Changing a Nanobody Against an Arthrobacter Monooxygenase

The target, a monooxygenase from Arthrobacter: MLNLVIFDFPFEGPFGAEMATAFAPLAAEIDKQPGLIWKVWTEKPGEKAAGGVYLFADAAAADDFIELHSARLESLGVKGVAINQHEVNEPLTAITNASLSRD

The starting nanobody, numbered sequentially along its chain: QVQLQESGGGLVQAGGSLRLSCAASGGTVDRYIMGWFRQAPGKEREFVAASIFLLGVTYYADSVRGRFTISRDNAKNTVYLEMNSLKPEDTAVYYCAAKRGLRGFGPPPEDYDFWGQGTQVTVSS

Predicted starting complex, target first:
């Protein structure tokens, strides 16, 4: 069962192209995360927040990542981390043309 | 509370290289955003580089990108700044700094809570 994970946390920058430059190595590491299908990187510059929407192949892969990534943020002293985990309605998602596979 | 002590400064000719060290105690560098700043006489403290080592995130000022490298050695709990292709305009007192949380990552020095005493780097022409 595909699992969608949403992380959101306080983040003061950088944003946009500068963030992409600084965070490219982390993005490459996350791309190697077992069971990850894709990640959409999200940001709210005006509200000083950042995060991501992740699609995982199953709940176990999602749970493993949540534990790992939450531990990283906690170790850095980040507070106010919001995490939501959902199963995916695949028939409806297919109608709205989202990619649900890794190729 | 983390305590920081820089070393490795000195006099070097233009085009030369130098490696600065920042020894940390009272806290593990992976638990902080670690930064390097510098201050030339009569100027404000200037951002040089920062890293969130735990995340593999590194950020450099445009003036040093490609010439300077921030790194760490976890066994020694030490942060480094490798400086290559040094120029006279790199002459400054260099400071190591640390901060918790992701608020204020990057240039503003007022966002960093812990500072070393500084080490002088002088680049002769």
């Amino acid at each position: 069962m595909l699992n969608l994970v949403i992380f959101d946390f306080p983040f003061e920058g950088p944003f946009g192209a500068e963030m992409a430059t600084a965070f490219a190595p982390l993005a490459a590491e996350i791309d190697k995360q077992p069971g990850l299908i894709w990640k959409v990187w999200t940001e709210k510059p005006g509200e000083k927040a950042a995060g991501g929407v992740y699609l995982f192949a199953d709940a176990a892969a999602a749970d493993d990542f949540i534990e790992l990534h939450s531990a990283r943020l906690e170790s850095l002293g980040v507070k106010g981390v919001a995490i939501n985990q959902h199963e995916v309605n695949e028939p409806l998602t297919a109608i709205t043309n989202a990619s649900l596979s890794r190729d | 509370q983390v305590q920081l002590q820089e070393s490795g400064g000195g006099l070097v000719q233009a085009g030369g290289s130098l490696r600065l060290s920042c020894a940390a105690s009272g806290g593990t560098v992976d638990r902080y955003i670690m930064g390097w700043f510098r201050q030339a006489p009569g100027k404000e403290r200037e951002f040089v580089a920062a890293s969130i080592f735990l995340l593999g995130v590194t950020y450099y000022a445009d003036s040093v990108r490609g010439r300077f490298t921030i790194s760490r050695d976890n066994a020694k709990n030490t942060v480094y700044l490798e400086m290559n292709s040094l120029k006279p305009e790199d002459t400054a007192v260099y400071y190591c700094a640390a901060k918790r949380g992701l608020r204020g990552f990057g240039p503003p020095p007022e966002d960093y809570d812990f500072w070393g005493q500084g080490t002088q780097v002088t680049v002769s022409s």

All structures and binding outcomes here come from computation, and none has been measured.

Q: The first mutant makes two changes in the binder's CDR3, L102D and D111Y. Leu102 rests on the target's Phe9, Phe11 and Val78, while Asp111 has no steady contact. What happens?

A: Predicted affinity increases, and this mutant becomes the baseline. Asp102 forms a backbone hydrogen bond with target Gly77, and Tyr111 lies against target Glu12. Removing a negative charge near that glutamate may help, though neither change is tested alone.

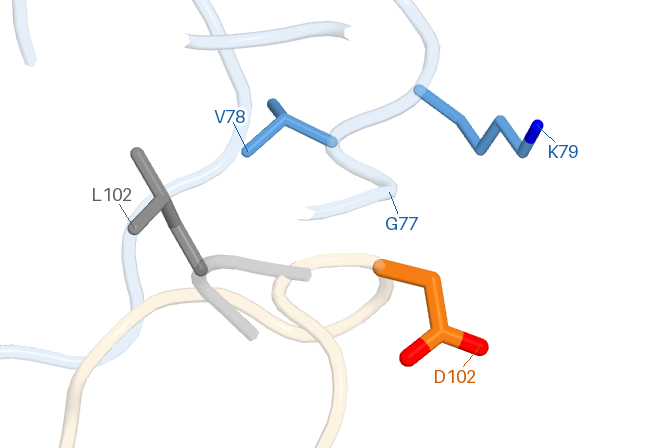
L102D beside target Gly77, Val78 and Lys79, with the old binder overlaid on the new pose, the old side chain gray, the new one orange and the target blue. Here and below, any dashes link polar atoms that lie close in one sampled model; the text goes by what most predictions agree on, which may be fewer bonds.

Q: What about I33N, T58S and R100F? Ile33 in CDR1 has no lasting contact, Thr58 in CDR2 grazes target Ala22, and Arg100 hydrogen-bonds to the backbone of target Ser75.

A: Predicted affinity drops sharply, so the baseline stays. No reliable complex emerges, leaving no contacts to explain the loss.

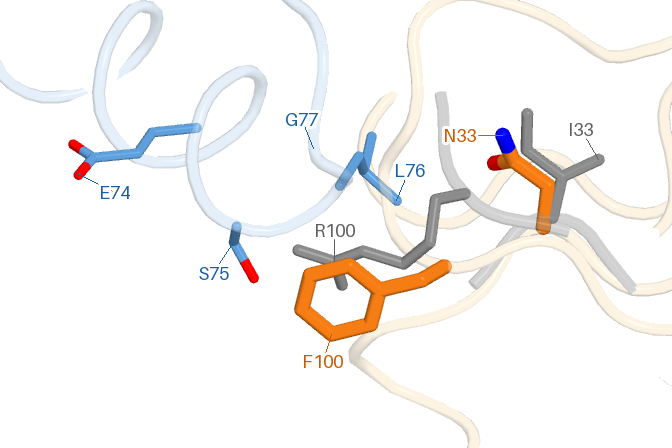
R100F and I33N, overlaid on the earlier pose, with target Ser75, Leu76 and Gly77.

Q: How do V57I and G106R fare? Val57 sits against the target's helical Ala22, Phe23 and Leu26, and Gly106 shares a backbone hydrogen bond with target Gly13.

A: The calculation strongly disfavors them and cannot place the binder with confidence. Both add bulk where the partners are already close, so crowding is plausible.

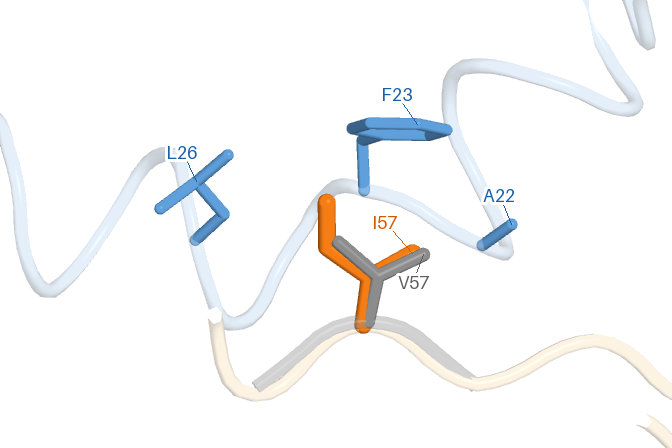
V57I, overlaid on the earlier pose, with target Ala22, Phe23 and Leu26.

Q: Suppose we make L54I, V57M and R103Q. Leu54 leans on target Arg72 and Leu76, Val57 meets target Ala22, Phe23 and Leu26, and Arg103 brushes target Glu12. What follows?

A: This mutant comes out far behind in the prediction, with its position uncertain. Reshaping two hydrophobic CDR2 contacts may spoil their fit against the target's helices.

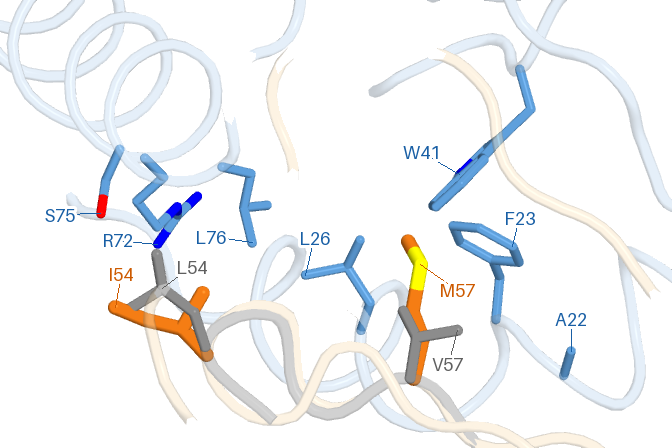
L54I and V57M, overlaid on the earlier pose, with target Ala22, Phe23, Arg72 and Leu76.

Q: Arg100 bonds to the backbone of target Ser75, and Phe105 covers target Phe11 and Val78. What do R100Y and F105V do?

A: They are expected to reduce affinity greatly, and no dependable binding mode appears. Tyrosine cannot copy arginine's bonding geometry, and valine probably covers less hydrophobic surface than phenylalanine.

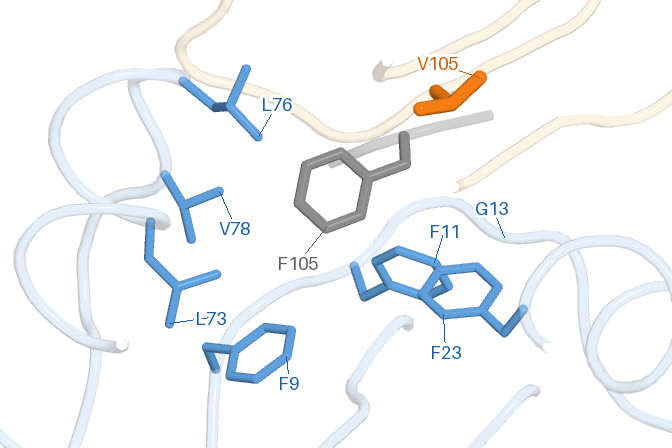
F105V with target Phe11, Phe23 and Val78.

Q: And R100F alone, replacing the arginine that bonds to target Ser75?

A: Predicted affinity decreases, so the baseline is unchanged. Phe100 loses that bond and only skims target Leu76. Binder Tyr59 gains a hydrogen bond to target Glu18, but binder Phe105 shifts from target Phe11 and Val78 to Pro14. In this setting, the new ring seems to offer too little in return.

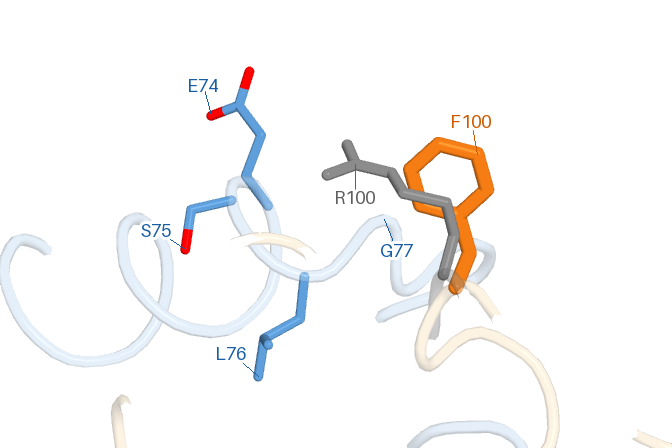
R100F with target Ser75, Leu76 and Gly77.

Q: Where do L54N and R103H lead? Leu54 contacts target Arg72 and Leu76, and Arg103 just reaches target Glu12.

A: The pair is heavily disfavored by the calculation, which finds no trustworthy arrangement. Polar asparagine is probably a poor partner for target Leu76, though the histidine may also contribute.

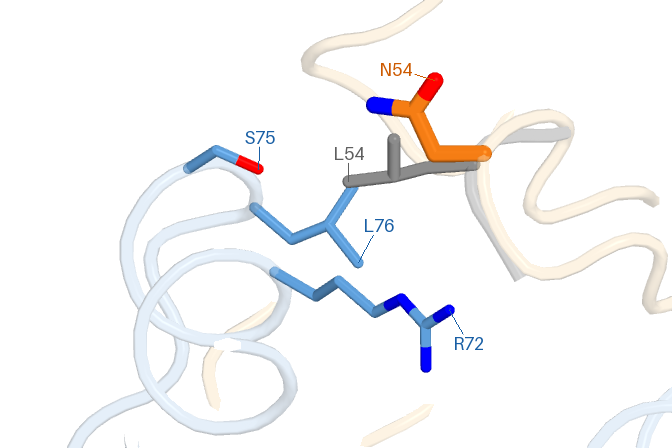
L54N with target Arg72, Ser75 and Leu76.

Q: Consider R31T, T58S and R103P, which replace three light contacts: Arg31 with target Ser75 and Leu76, Thr58 with target Ala22, and Arg103 with target Glu12. What is the result?

A: The mutant comes out ahead in the prediction and becomes the baseline. Thr31 and Ser58 remain marginal, but Pro103 settles on target Phe9, Phe11 and Val78, the patch Leu102 originally covered. Binder Asp102 trades its bond with target Gly77 for one to the backbone of Glu12, and Tyr59 bonds to target Glu18. Proline may both fill the patch and stiffen the loop, although it is not tested alone.

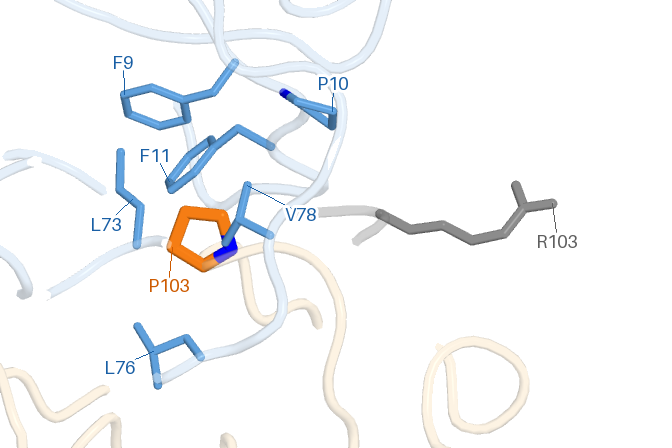
R103P, with the old binder overlaid on the new pose, beside target Phe9, Phe11 and Val78.

Q: What comes of Y59H, G101F and D102V? Tyr59 touches target Pro14 and Ala22 and bonds to Glu18. Gly101 bonds to the backbone of target Leu76, and Asp102 to that of target Glu12, despite their like charges.

A: Predicted affinity falls steeply. His59 retains only target Pro14. Phe101 keeps the backbone bond and adds target Gly77, while Val102 lies against target Pro10, Phe11 and Glu12. The added nonpolar contact apparently cannot make up for the lost hydrogen bonds or glycine's flexibility.

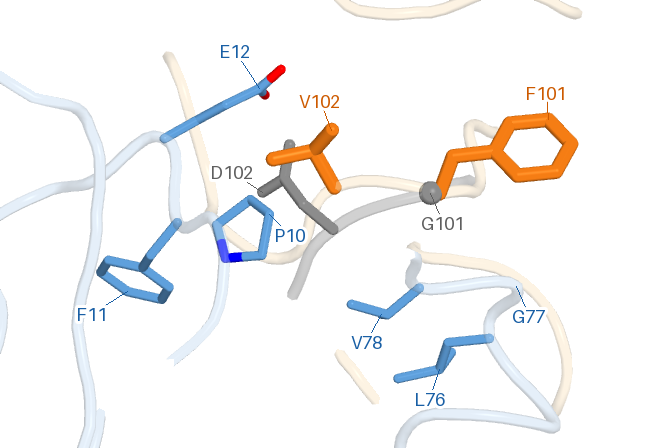
D102V and G101F with target Pro10, Phe11, Glu12, Leu76 and Gly77.

Q: Asp102 contacts target Pro10 and Glu12, and Pro103 covers target Phe9, Phe11 and Val78. What if we make D102F and P103R?

A: The calculation puts this mutant far behind. Phe102 meets target Phe11 and Val78, and Arg103 forms a salt bridge with target Glu12, but binder Lys99 loses its own bridge to that residue. The new bridge may merely replace another, while the loop gives up proline's fit.

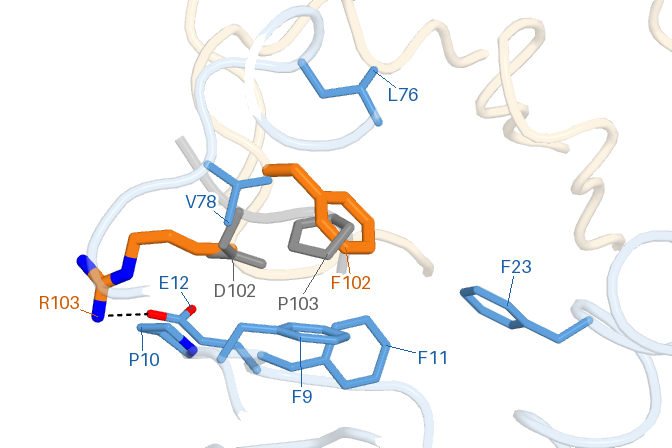
D102F and P103R with target Phe9, Phe11, Glu12 and Val78.

Q: How about R100F with P107S? Arg100 still bonds to target Ser75 and now also lies along Leu76 and Gly77, while Pro107 has no steady contact.

A: The pair is expected to enhance affinity and is carried forward. Phe100 keeps the contacts with target Leu76 and Gly77, Ser107 makes no lasting ones, and binder Lys99 loses its salt bridge. Since R100F alone was disfavored earlier, the altered baseline or Ser107 may let the ring sit better.

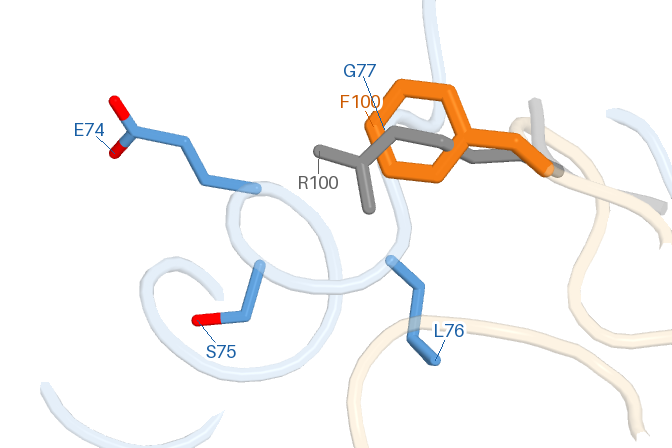
R100F with target Ser75, Leu76 and Gly77.

Q: Gly101 shares a backbone hydrogen bond with target Leu76. What does G101S do?

A: Predicted affinity decreases greatly. Ser101 keeps that bond and adds one to target Gly77, but binder Thr31 loses contact with target Ser75, and Asp102 no longer nestles against target Glu12. Even a small side chain here may displace its neighbors.

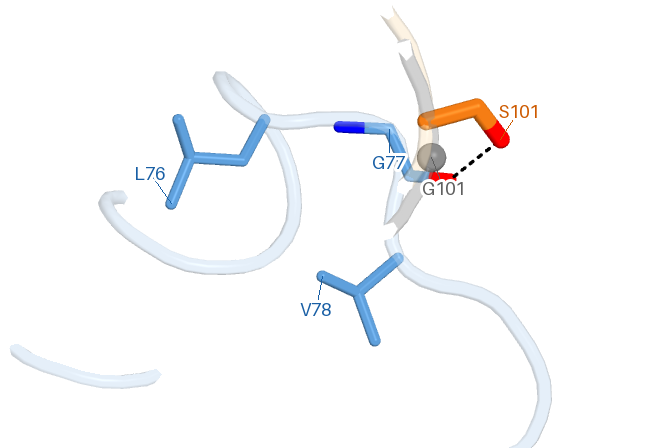
G101S with target Leu76, Gly77 and Val78.

Q: What should we expect from T31S and D102L? Thr31 rests on target Ser75, while Asp102 touches target Phe11 and bonds to the backbone of Glu12.

A: The calculation strongly disfavors them. Ser31 makes only glancing contact, and Leu102 touches target Glu12 without the hydrogen bond. Every mutant with a hydrophobic replacement for Asp102 has fallen behind, suggesting that its bond outweighs charge repulsion, though each carries other changes.

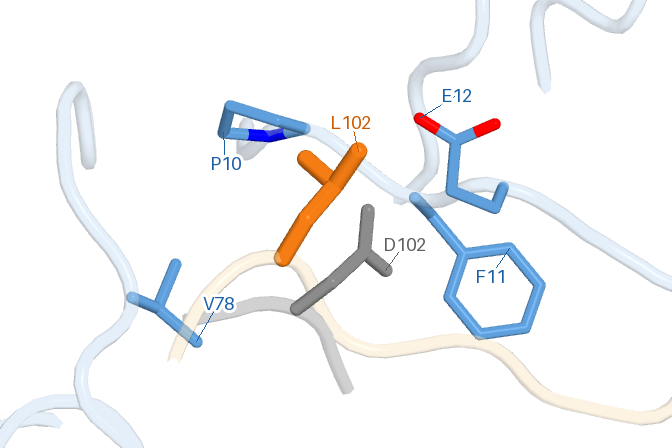
D102L with target Pro10, Phe11 and Glu12.

Q: Leu54 lies against target Arg72 and Leu76. How does L54I fare by itself?

A: It comes out far behind in the prediction. Ile54 touches the same two residues, so the contacts do not explain why. The position may need leucine's particular shape.

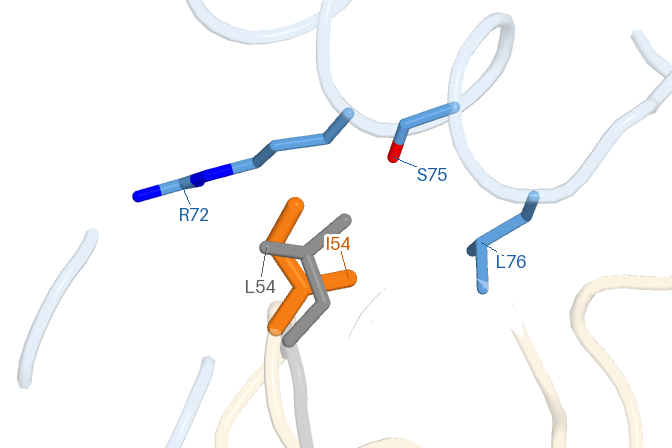
L54I with target Arg72, Ser75 and Leu76.

Q: What about G101Y and G104L? Gly101 bonds to the backbone of target Leu76, and Gly104 passes lightly over target Phe11, Glu12 and Gly13.

A: A large loss of affinity is predicted, with no convincing placement of the binder. The loop may lack room for these side chains, or need backbone angles that favor glycine.

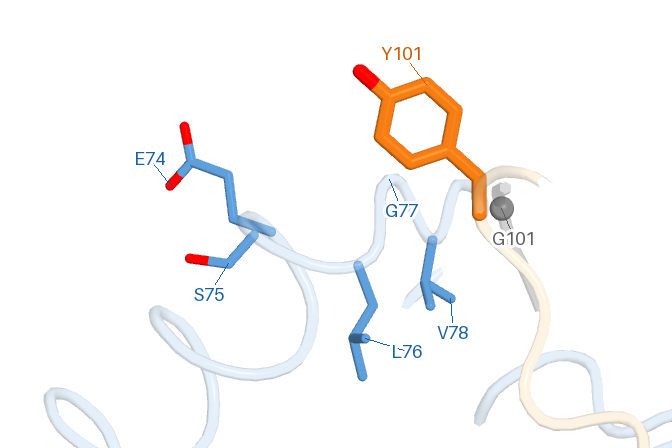
G101Y, overlaid on the earlier pose, with target Leu76, Gly77 and Val78.

Q: Ile33 has no steady contact with the target. What does I33N do alone?

A: The calculation favors it, making this the new baseline. Asn33 also stays clear of the target, so any effect is presumably indirect, perhaps through loop shape. All three changes of the disfavored second mutant are now present, which suggests how much their surroundings matter.

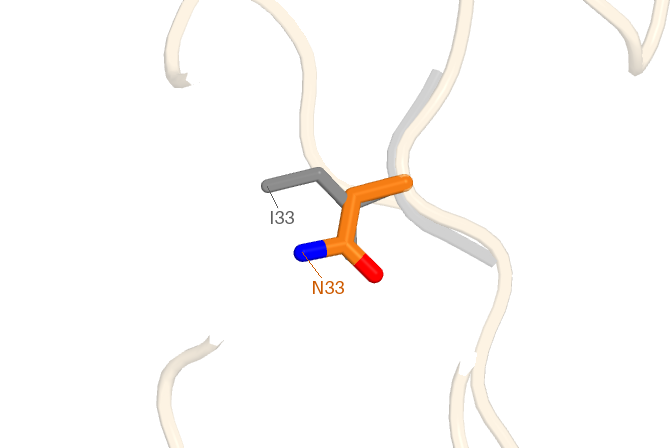
I33N, with no target residue close enough to be drawn.

Q: Leu54 contacts target Arg72 and Leu76, and Tyr111 contacts target Glu12. What happens with L54Y and Y111L?

A: Predicted affinity drops sharply, and the modelled complex is unreliable. Tyrosine may fit position 54 poorly, as other replacements seem to, and leucine may be a worse neighbor for target Glu12.

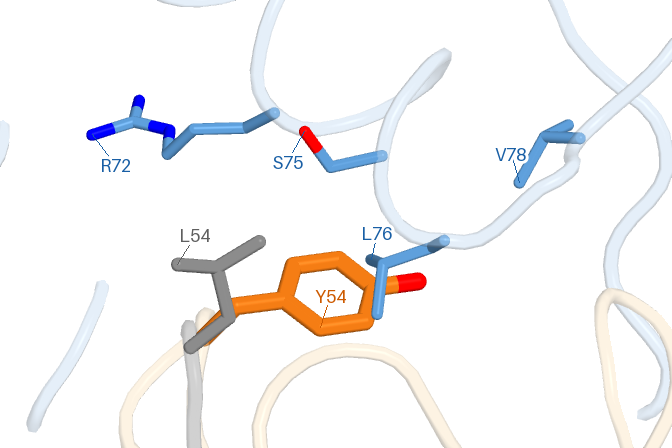
L54Y, overlaid on the earlier pose, with target Arg72, Ser75 and Leu76.

The best design carries R31T, I33N, T58S, R100F, L102D, R103P, P107S and D111Y, and its predicted affinity is far above that of the start: QVQLQESGGGLVQAGGSLRLSCAASGGTVDTYNMGWFRQAPGKEREFVAASIFLLGVSYYADSVRGRFTISRDNAKNTVYLEMNSLKPEDTAVYYCAAKFGDPGFGSPPEYYDFWGQGTQVTVSS

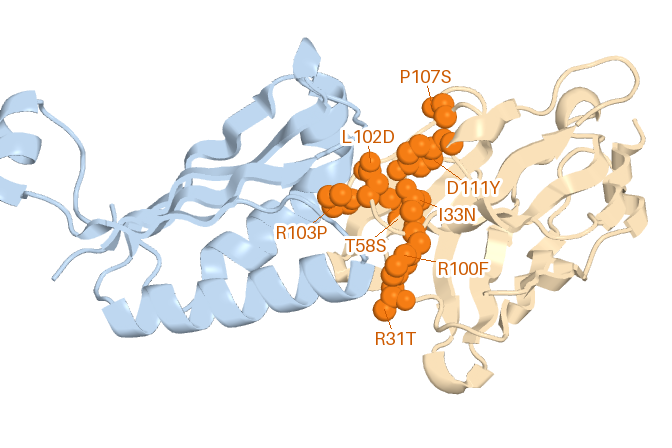
The final complex, with the target pale blue, the binder pale orange and the changed side chains as orange spheres.

The predictions favor hydrophobic cover for target Leu76, supplied by binder Ile52, Leu54, Leu55 and, in the final loop, Phe100. They favor compact nonpolar side chains on two other patches, with binder Val57 against target Phe23 and Pro103 against target Phe9, Leu73 and Val78. Aromatic rings at binder positions 59 and 105 cover target Pro14, and Tyr59 also bonds to target Glu18.

The favored CDR3 hydrogen-bonds to the target's backbone, with Gly101 at Leu76, Asp102 at Glu12 and Phe105 at Gly13, while Tyr111 lies beside target Glu12. The calculation argues against replacing binder Leu54 or giving position 101 any side chain. With less certainty, because these changes came in groups, it also discourages enlarging Val57, Gly104 or Gly106, shrinking Phe105, and making position 102 hydrophobic.